# A nanobody interface on an ArsR/SmtB metalloregulator

The target is a bacterial transcription factor of the ArsR/SmtB family of metalloregulators. The nanobody's site on it spans helices, strands and loops, mixing nonpolar and charged side chains.

Target sequence: MDDKLLDELSLRAEIFKAMGHPSRLLILDTLAVGPRPVTDLANLVGDNMSTVSRHLSVLRTAGLIDSRRSANQIFYYLKVPCLPRFSACIQAEVKNRRKSRREDGSEPKCTQDCGLGGLSCQEP

Starting nanobody: QVQLQESGGGLVQAGGSLRLSCAASGTTISNIPMGWYRQAPGKQREWVAGINGDGLAVYADFVKGRFTISRDNAKNTVFLQMNSLKPEDTAVYYCNRAGGYDIERLGPWGKGTQVTVSS

All structures and binding outcomes here are computational predictions, and none has been measured experimentally. Residues are numbered sequentially along each chain, not by an antibody scheme.

Initially, the binder's N52, V58 and A98 gather around target V33, while binder D54 forms a salt bridge with target K95. Each trial changes the parent, the best design so far.

## CDR3, CDR2 and the surface around target A32

Trial 1 combines N52Y in CDR2 with D102F in CDR3, and the variant is expected to be a weaker binder. In the parent, N52 rests against target V33 and D102 grazes target Y77. The variant cannot be placed reliably, so contacts do not explain the loss, and the starting design remains the parent.

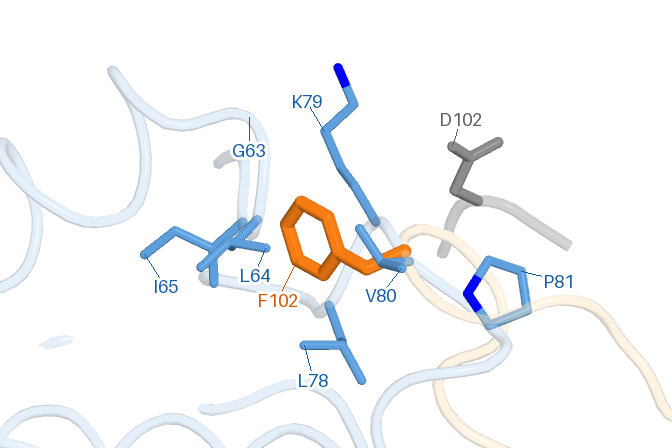
D102F is laid onto the parent's pose near target L64, L78 and P81, with the old side chain gray, the new one orange and target residues blue. Throughout, dashed lines are the polar contacts of just the one model drawn; only those that persist from model to model count as bonds in the text.

Trial 2 pairs D102F with G99N, also in CDR3, giving what is expected to be a stronger binder. Where the aspartate only skimmed target Y77, F102 lies against target P35, R68, F75 and Y77. N99, like the glycine, makes only marginal contact. Binder W47 shifts from target G34 and P35 to R36, and binder L56 and V58 pick up target D29 and T30, respectively. A phenyl ring plausibly suits the proline and aromatic patch, although neither change is isolated. Both are carried forward.

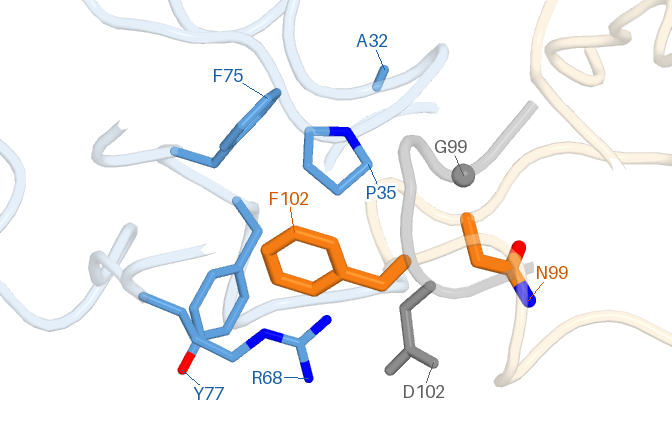
G99N and D102F are shown with target A32, P35, R68, F75 and Y77, the old binder laid onto the new pose.

With N99R and G100Q in CDR3, trial 3 is expected to yield a much weaker binder. The parent's G100 forms main-chain hydrogen bonds with the backbone of target A32 and L78, a close approach that may leave no room for a side chain. However, the variant has no dependable pose and the arginine could also be responsible. Neither change is kept.

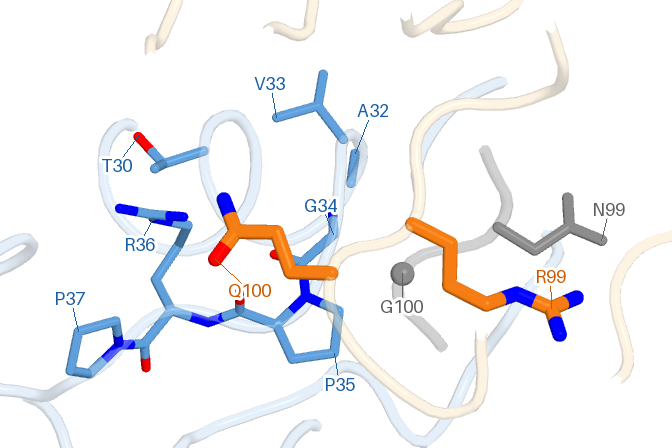
N99R and G100Q are superimposed on the parent's pose beside target A32, V33, G34 and P35.

## CDR2 and the helical surface at target D29

Trial 4 introduces N52Y and G55Y in CDR2, and the result is expected to be a stronger binder. N52 had only brushed the target, whereas Y52 packs against target D29 and P84 and hydrogen-bonds to the backbone of P84 and A88. Position 55, previously without a steady partner, now both packs against and hydrogen-bonds to target D29. Binder V58 loses target T30 and V33, but the tyrosines' reach appears to outweigh this, and both enter the parent. N52Y also belonged to the losing pair in trial 1, so a pair's result need not hold for each member.

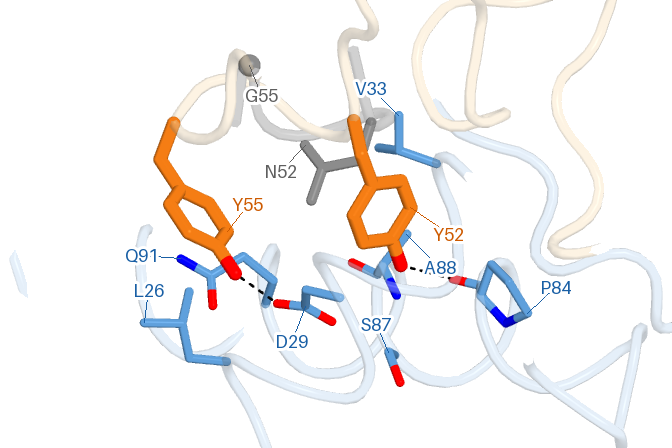
N52Y and G55Y are shown among target L26, D29, P84 and A88.

L56F in CDR2 and R97P in CDR3, tested in trial 5, are expected to make a far weaker binder. The parent's L56 leans on target D29, and its R97 lies near the like charge of target R85. Proline removes that charge but also restricts the backbone at the base of CDR3, and phenylalanine may fit poorly at 56. Without a reliable pose the cause stays uncertain, and the parent stands.

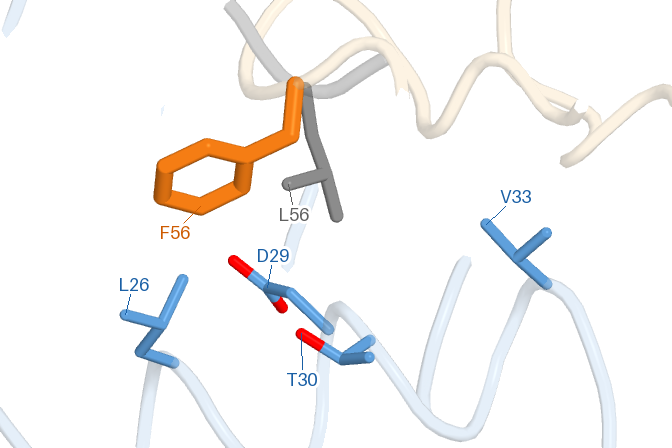
L56F is placed on the parent's pose near target L26, D29, T30 and V33.

Trial 6 makes the single change Y55Q, and a weaker binder is expected. Glutamine holds no steady target contact, giving up both the packing and the hydrogen bond at target D29. Its amide can donate hydrogen bonds, so the tyrosine's advantage probably includes the rigid ring that positions its donor. Y55 stays.

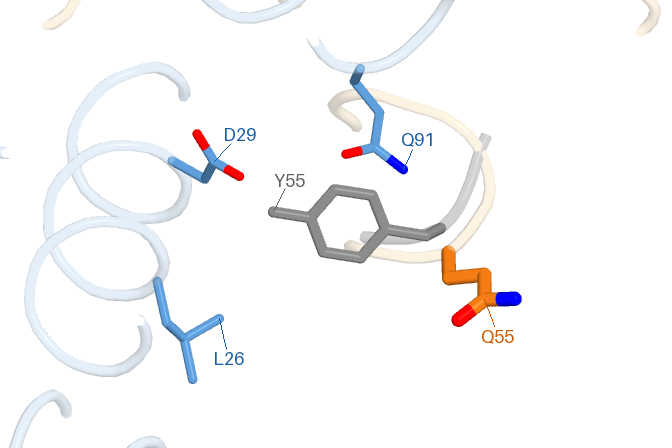
Y55Q is shown with target L26, D29 and Q91.

In trial 7, Y55N is expected to produce a much weaker binder. No trustworthy pose emerges to show what becomes of the contact with target D29. Asparagine is shorter than glutamine and also lacks a ring, consistent with a need for reach and packing surface here. The parent is unchanged.

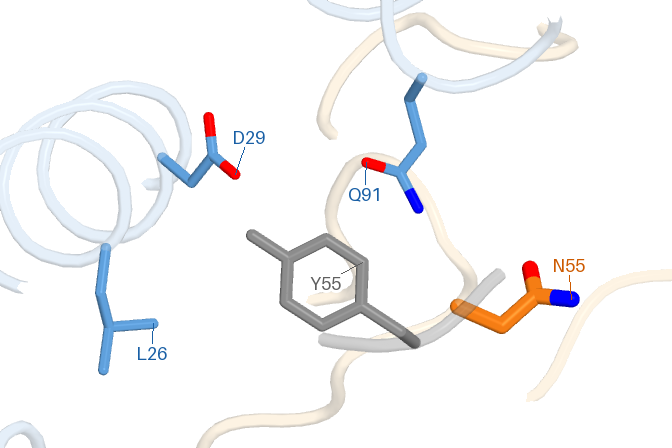
Y55N is overlaid on the parent's pose beside target L26, D29 and Q91.

## CDR2 and the patch around target V33

Trial 8 tests L56I, which is expected to give a stronger binder. Leucine packed only against target D29, while isoleucine also meets T30 and V33, and binder V58 regains target V33. Since the two side chains are isomers, shape is the likely explanation: branching nearer the backbone seems to fit this helix better. I56 is carried forward.

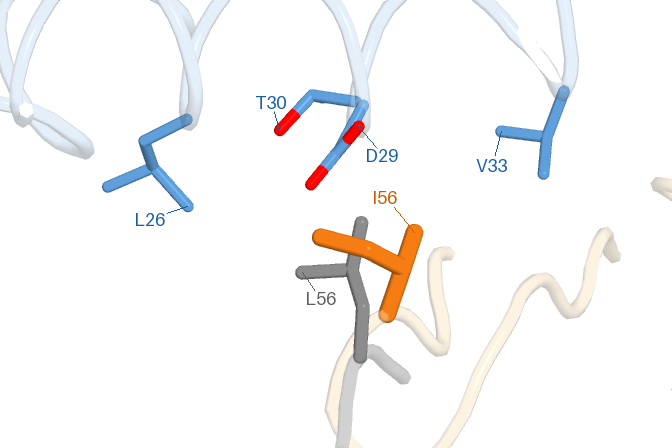
L56I is shown against target L26, D29, T30 and V33.

The variant in trial 9 carries Y55I and I56F and is expected to be a far weaker binder. I55 finds no stable partner, and its side chain cannot hydrogen-bond to target D29. F56 keeps D29 but loses target T30 and V33, and binder N31 loses its packing against target A88. Hydrophobicity alone appears insufficient, although the blame cannot be divided. Both changes are discarded.

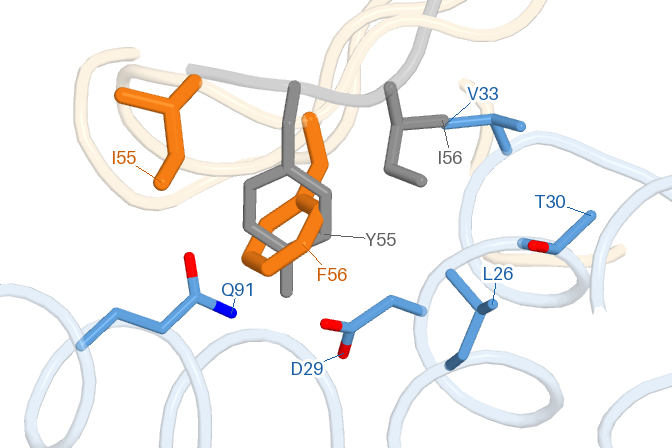
Y55I and I56F are shown with target L26, D29, T30, V33 and Q91.

Trial 10 brings together V58L in CDR2 and N99I in CDR3, and this design is expected to be a stronger binder. The longer L58 keeps target V33 and extends to L44, whereas I99 remains at the fringe of target A32 and P81. Binder D54 gains packing against target K95, while binder W47 loses target R36. The added nonpolar contact at 58 is a plausible cause, but a contribution from I99 cannot be excluded. Both join the parent.

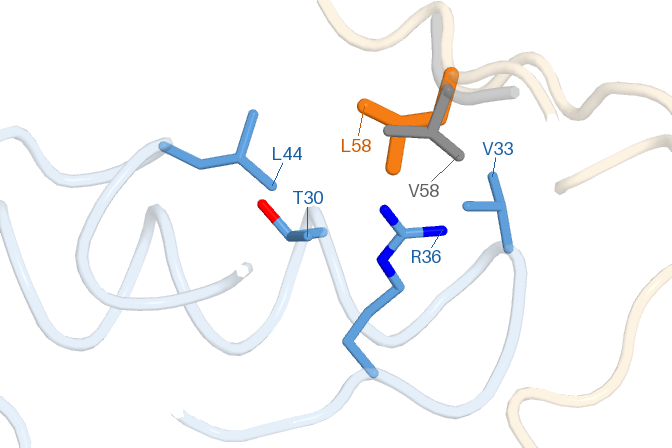
V58L is shown beside target T30, V33, R36 and L44.

## The strand patch at target Y77 and the helices facing CDR1 and CDR2

F102Y, the only change in trial 11, is expected to make a much weaker binder. Tyrosine retains target P35, R68 and Y77 but loses F75, and binder D54 no longer packs against target K95. The only chemical difference is a hydroxyl, which suggests that this patch poorly accommodates extra length or polarity at the ring's tip. F102 is retained.

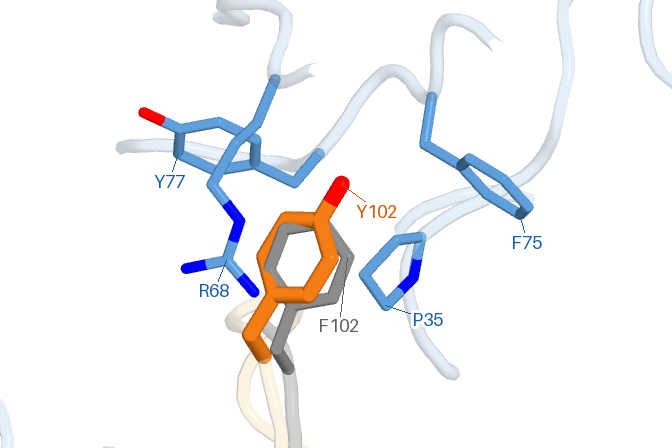
F102Y is shown among target P35, R68, F75 and Y77.

Trial 12 makes the change Y52T, and a far weaker binder is expected. The tyrosine lay across target D29, A32 and P84 and hydrogen-bonded to the backbone of P84 and A88; threonine packs only against V33. Binder P33 and I56 also lose target V33, and binder Y55 loses target L26. Y52, which is kept, thus seems to help seat its neighbours.

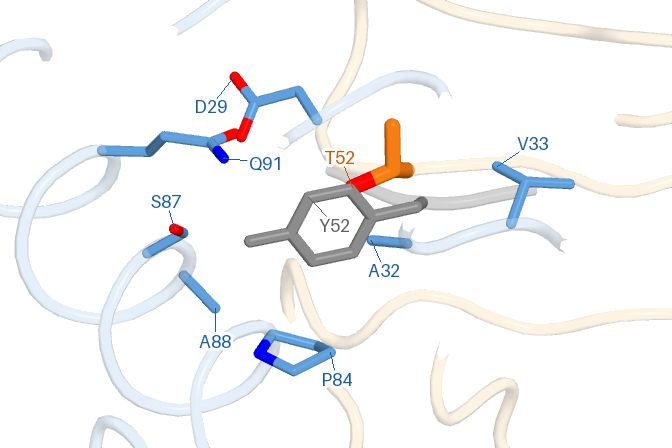
Y52T is shown with target D29, A32, V33, P84 and A88.

In trial 13, the CDR1 changes N31M and P33W are expected to give a much weaker binder. The parent's N31 is peripheral, but its P33 fits against target A32, V33 and P84. Tryptophan may be too bulky there, or the loop may need proline's rigidity. With paired changes and no credible pose, these remain conjectures, and neither change is adopted.

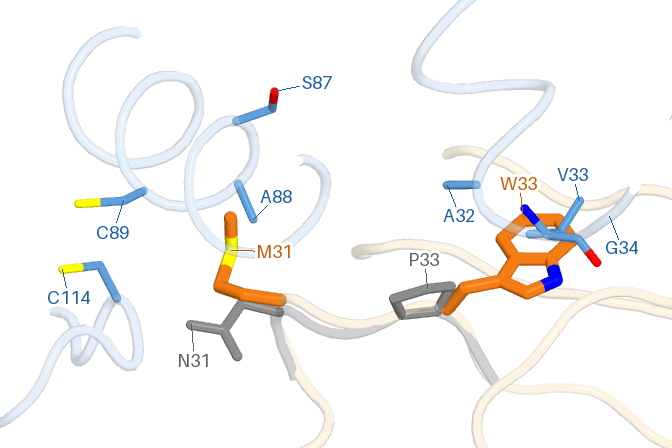
N31M and P33W are laid onto the parent's pose near target A32, V33, A88 and C114.

Trial 14 combines Y52F with F102Y, and the variant is expected to be a far weaker binder. F52 preserves the ring's packing and adds target A88, but lacks the hydroxyl that bonded to the target backbone. Y102 again loses target F75, and binder D54 its packing against target K95. Because F102Y alone was very costly, this trial cannot establish the value of the hydroxyl at 52. The parent stays.

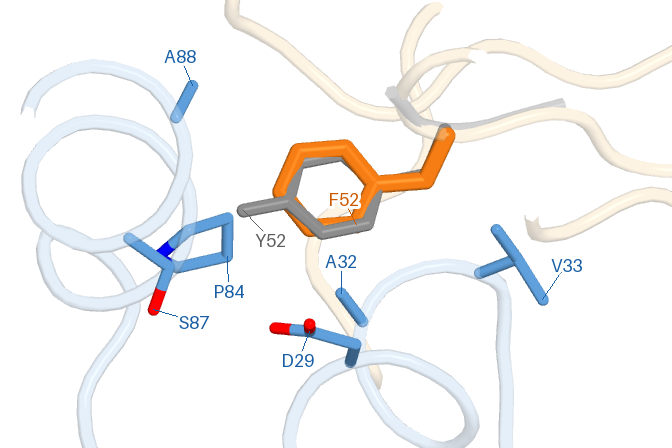
Y52F is shown against target D29, A32, P84 and A88.

With L58N in CDR2 and Y101E in CDR3, the design in trial 15 is expected to be a weaker binder. N58 holds target V33 but not L44. E101 still meets target Y77 yet loses the tyrosine's hydrogen bond to target R68, with no salt bridge replacing it despite the opposite charges. Binder D54 also loses its packing against target K95. Either change could account for the decline, and both are dropped.

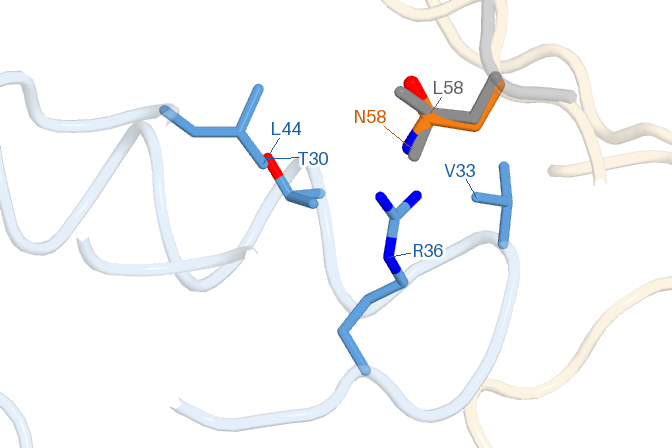
L58N is shown near target T30, V33, R36 and L44.

Trial 16 restores a starting residue through Y52N, which is expected to leave a weaker binder. Asparagine hydrogen-bonds to the backbone of target D29 but forfeits the ring's packing and the bonds to target P84 and A88. Binder W47 gains target V33 as binder P33 and I56 lose it, and D54's packing against target K95 lapses. The substitute hydrogen bond may explain why asparagine costs less than threonine. Y52 is retained.

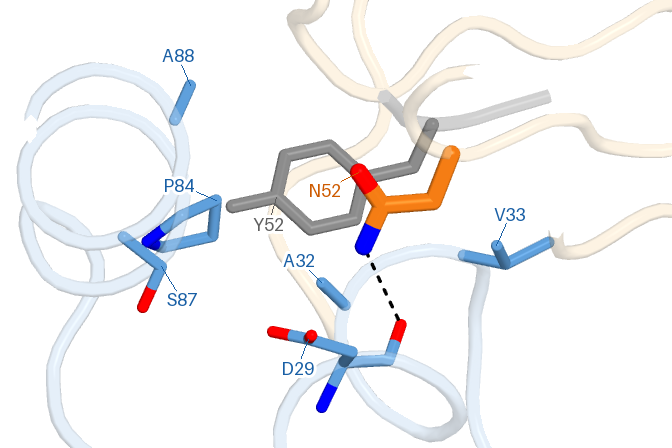
Y52N is shown with target D29, A32, V33, P84 and A88.

## The interface as a whole

The best design overall comes from trial 10 and carries N52Y, G55Y, L56I, V58L, G99I and D102F. It is expected to be a much stronger binder than the starting nanobody, and its interface is predicted with confidence.

Final nanobody: QVQLQESGGGLVQAGGSLRLSCAASGTTISNIPMGWYRQAPGKQREWVAGIYGDYIALYADFVKGRFTISRDNAKNTVFLQMNSLKPEDTAVYYCNRAIGYFIERLGPWGKGTQVTVSS

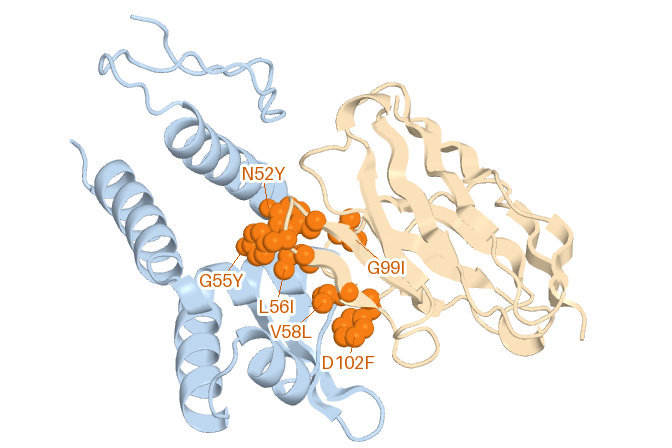
The final complex is shown with the target pale blue, the binder pale orange and side chains that differ from the start as orange spheres.

The predictions favor a binder that sets aromatic rings against both the target's helices and its strands. In CDR2, they favor tyrosine at 52, spanning target D29, A32 and P84 and bonding to the backbone, and tyrosine at 55, covering target L26 and bonding to D29. Branched aliphatic residues suit the surface around target V33: isoleucine at 56 and, on evidence from paired changes only, leucine at 58. In CDR3, phenylalanine is preferred at 102, against target P35, R68, F75 and Y77.

The modelled interface also draws on binder P33 for compact packing, G100 for backbone pairing and Y101 for a hydrogen bond to target R68, though none was changed alone. Binder D54 and E104, never varied, form salt bridges with target K95 and R68, respectively.

The predictions argue most directly against smaller polar residues at binder positions 52 and 55 and a hydroxyl on the ring at 102. Less certainly, because the changes came in pairs, they disfavor bulky rings at 33 and 56, isoleucine at 55, proline at 97, long polar side chains at 99 and 100, and the combination of asparagine at 58 with glutamate at 101.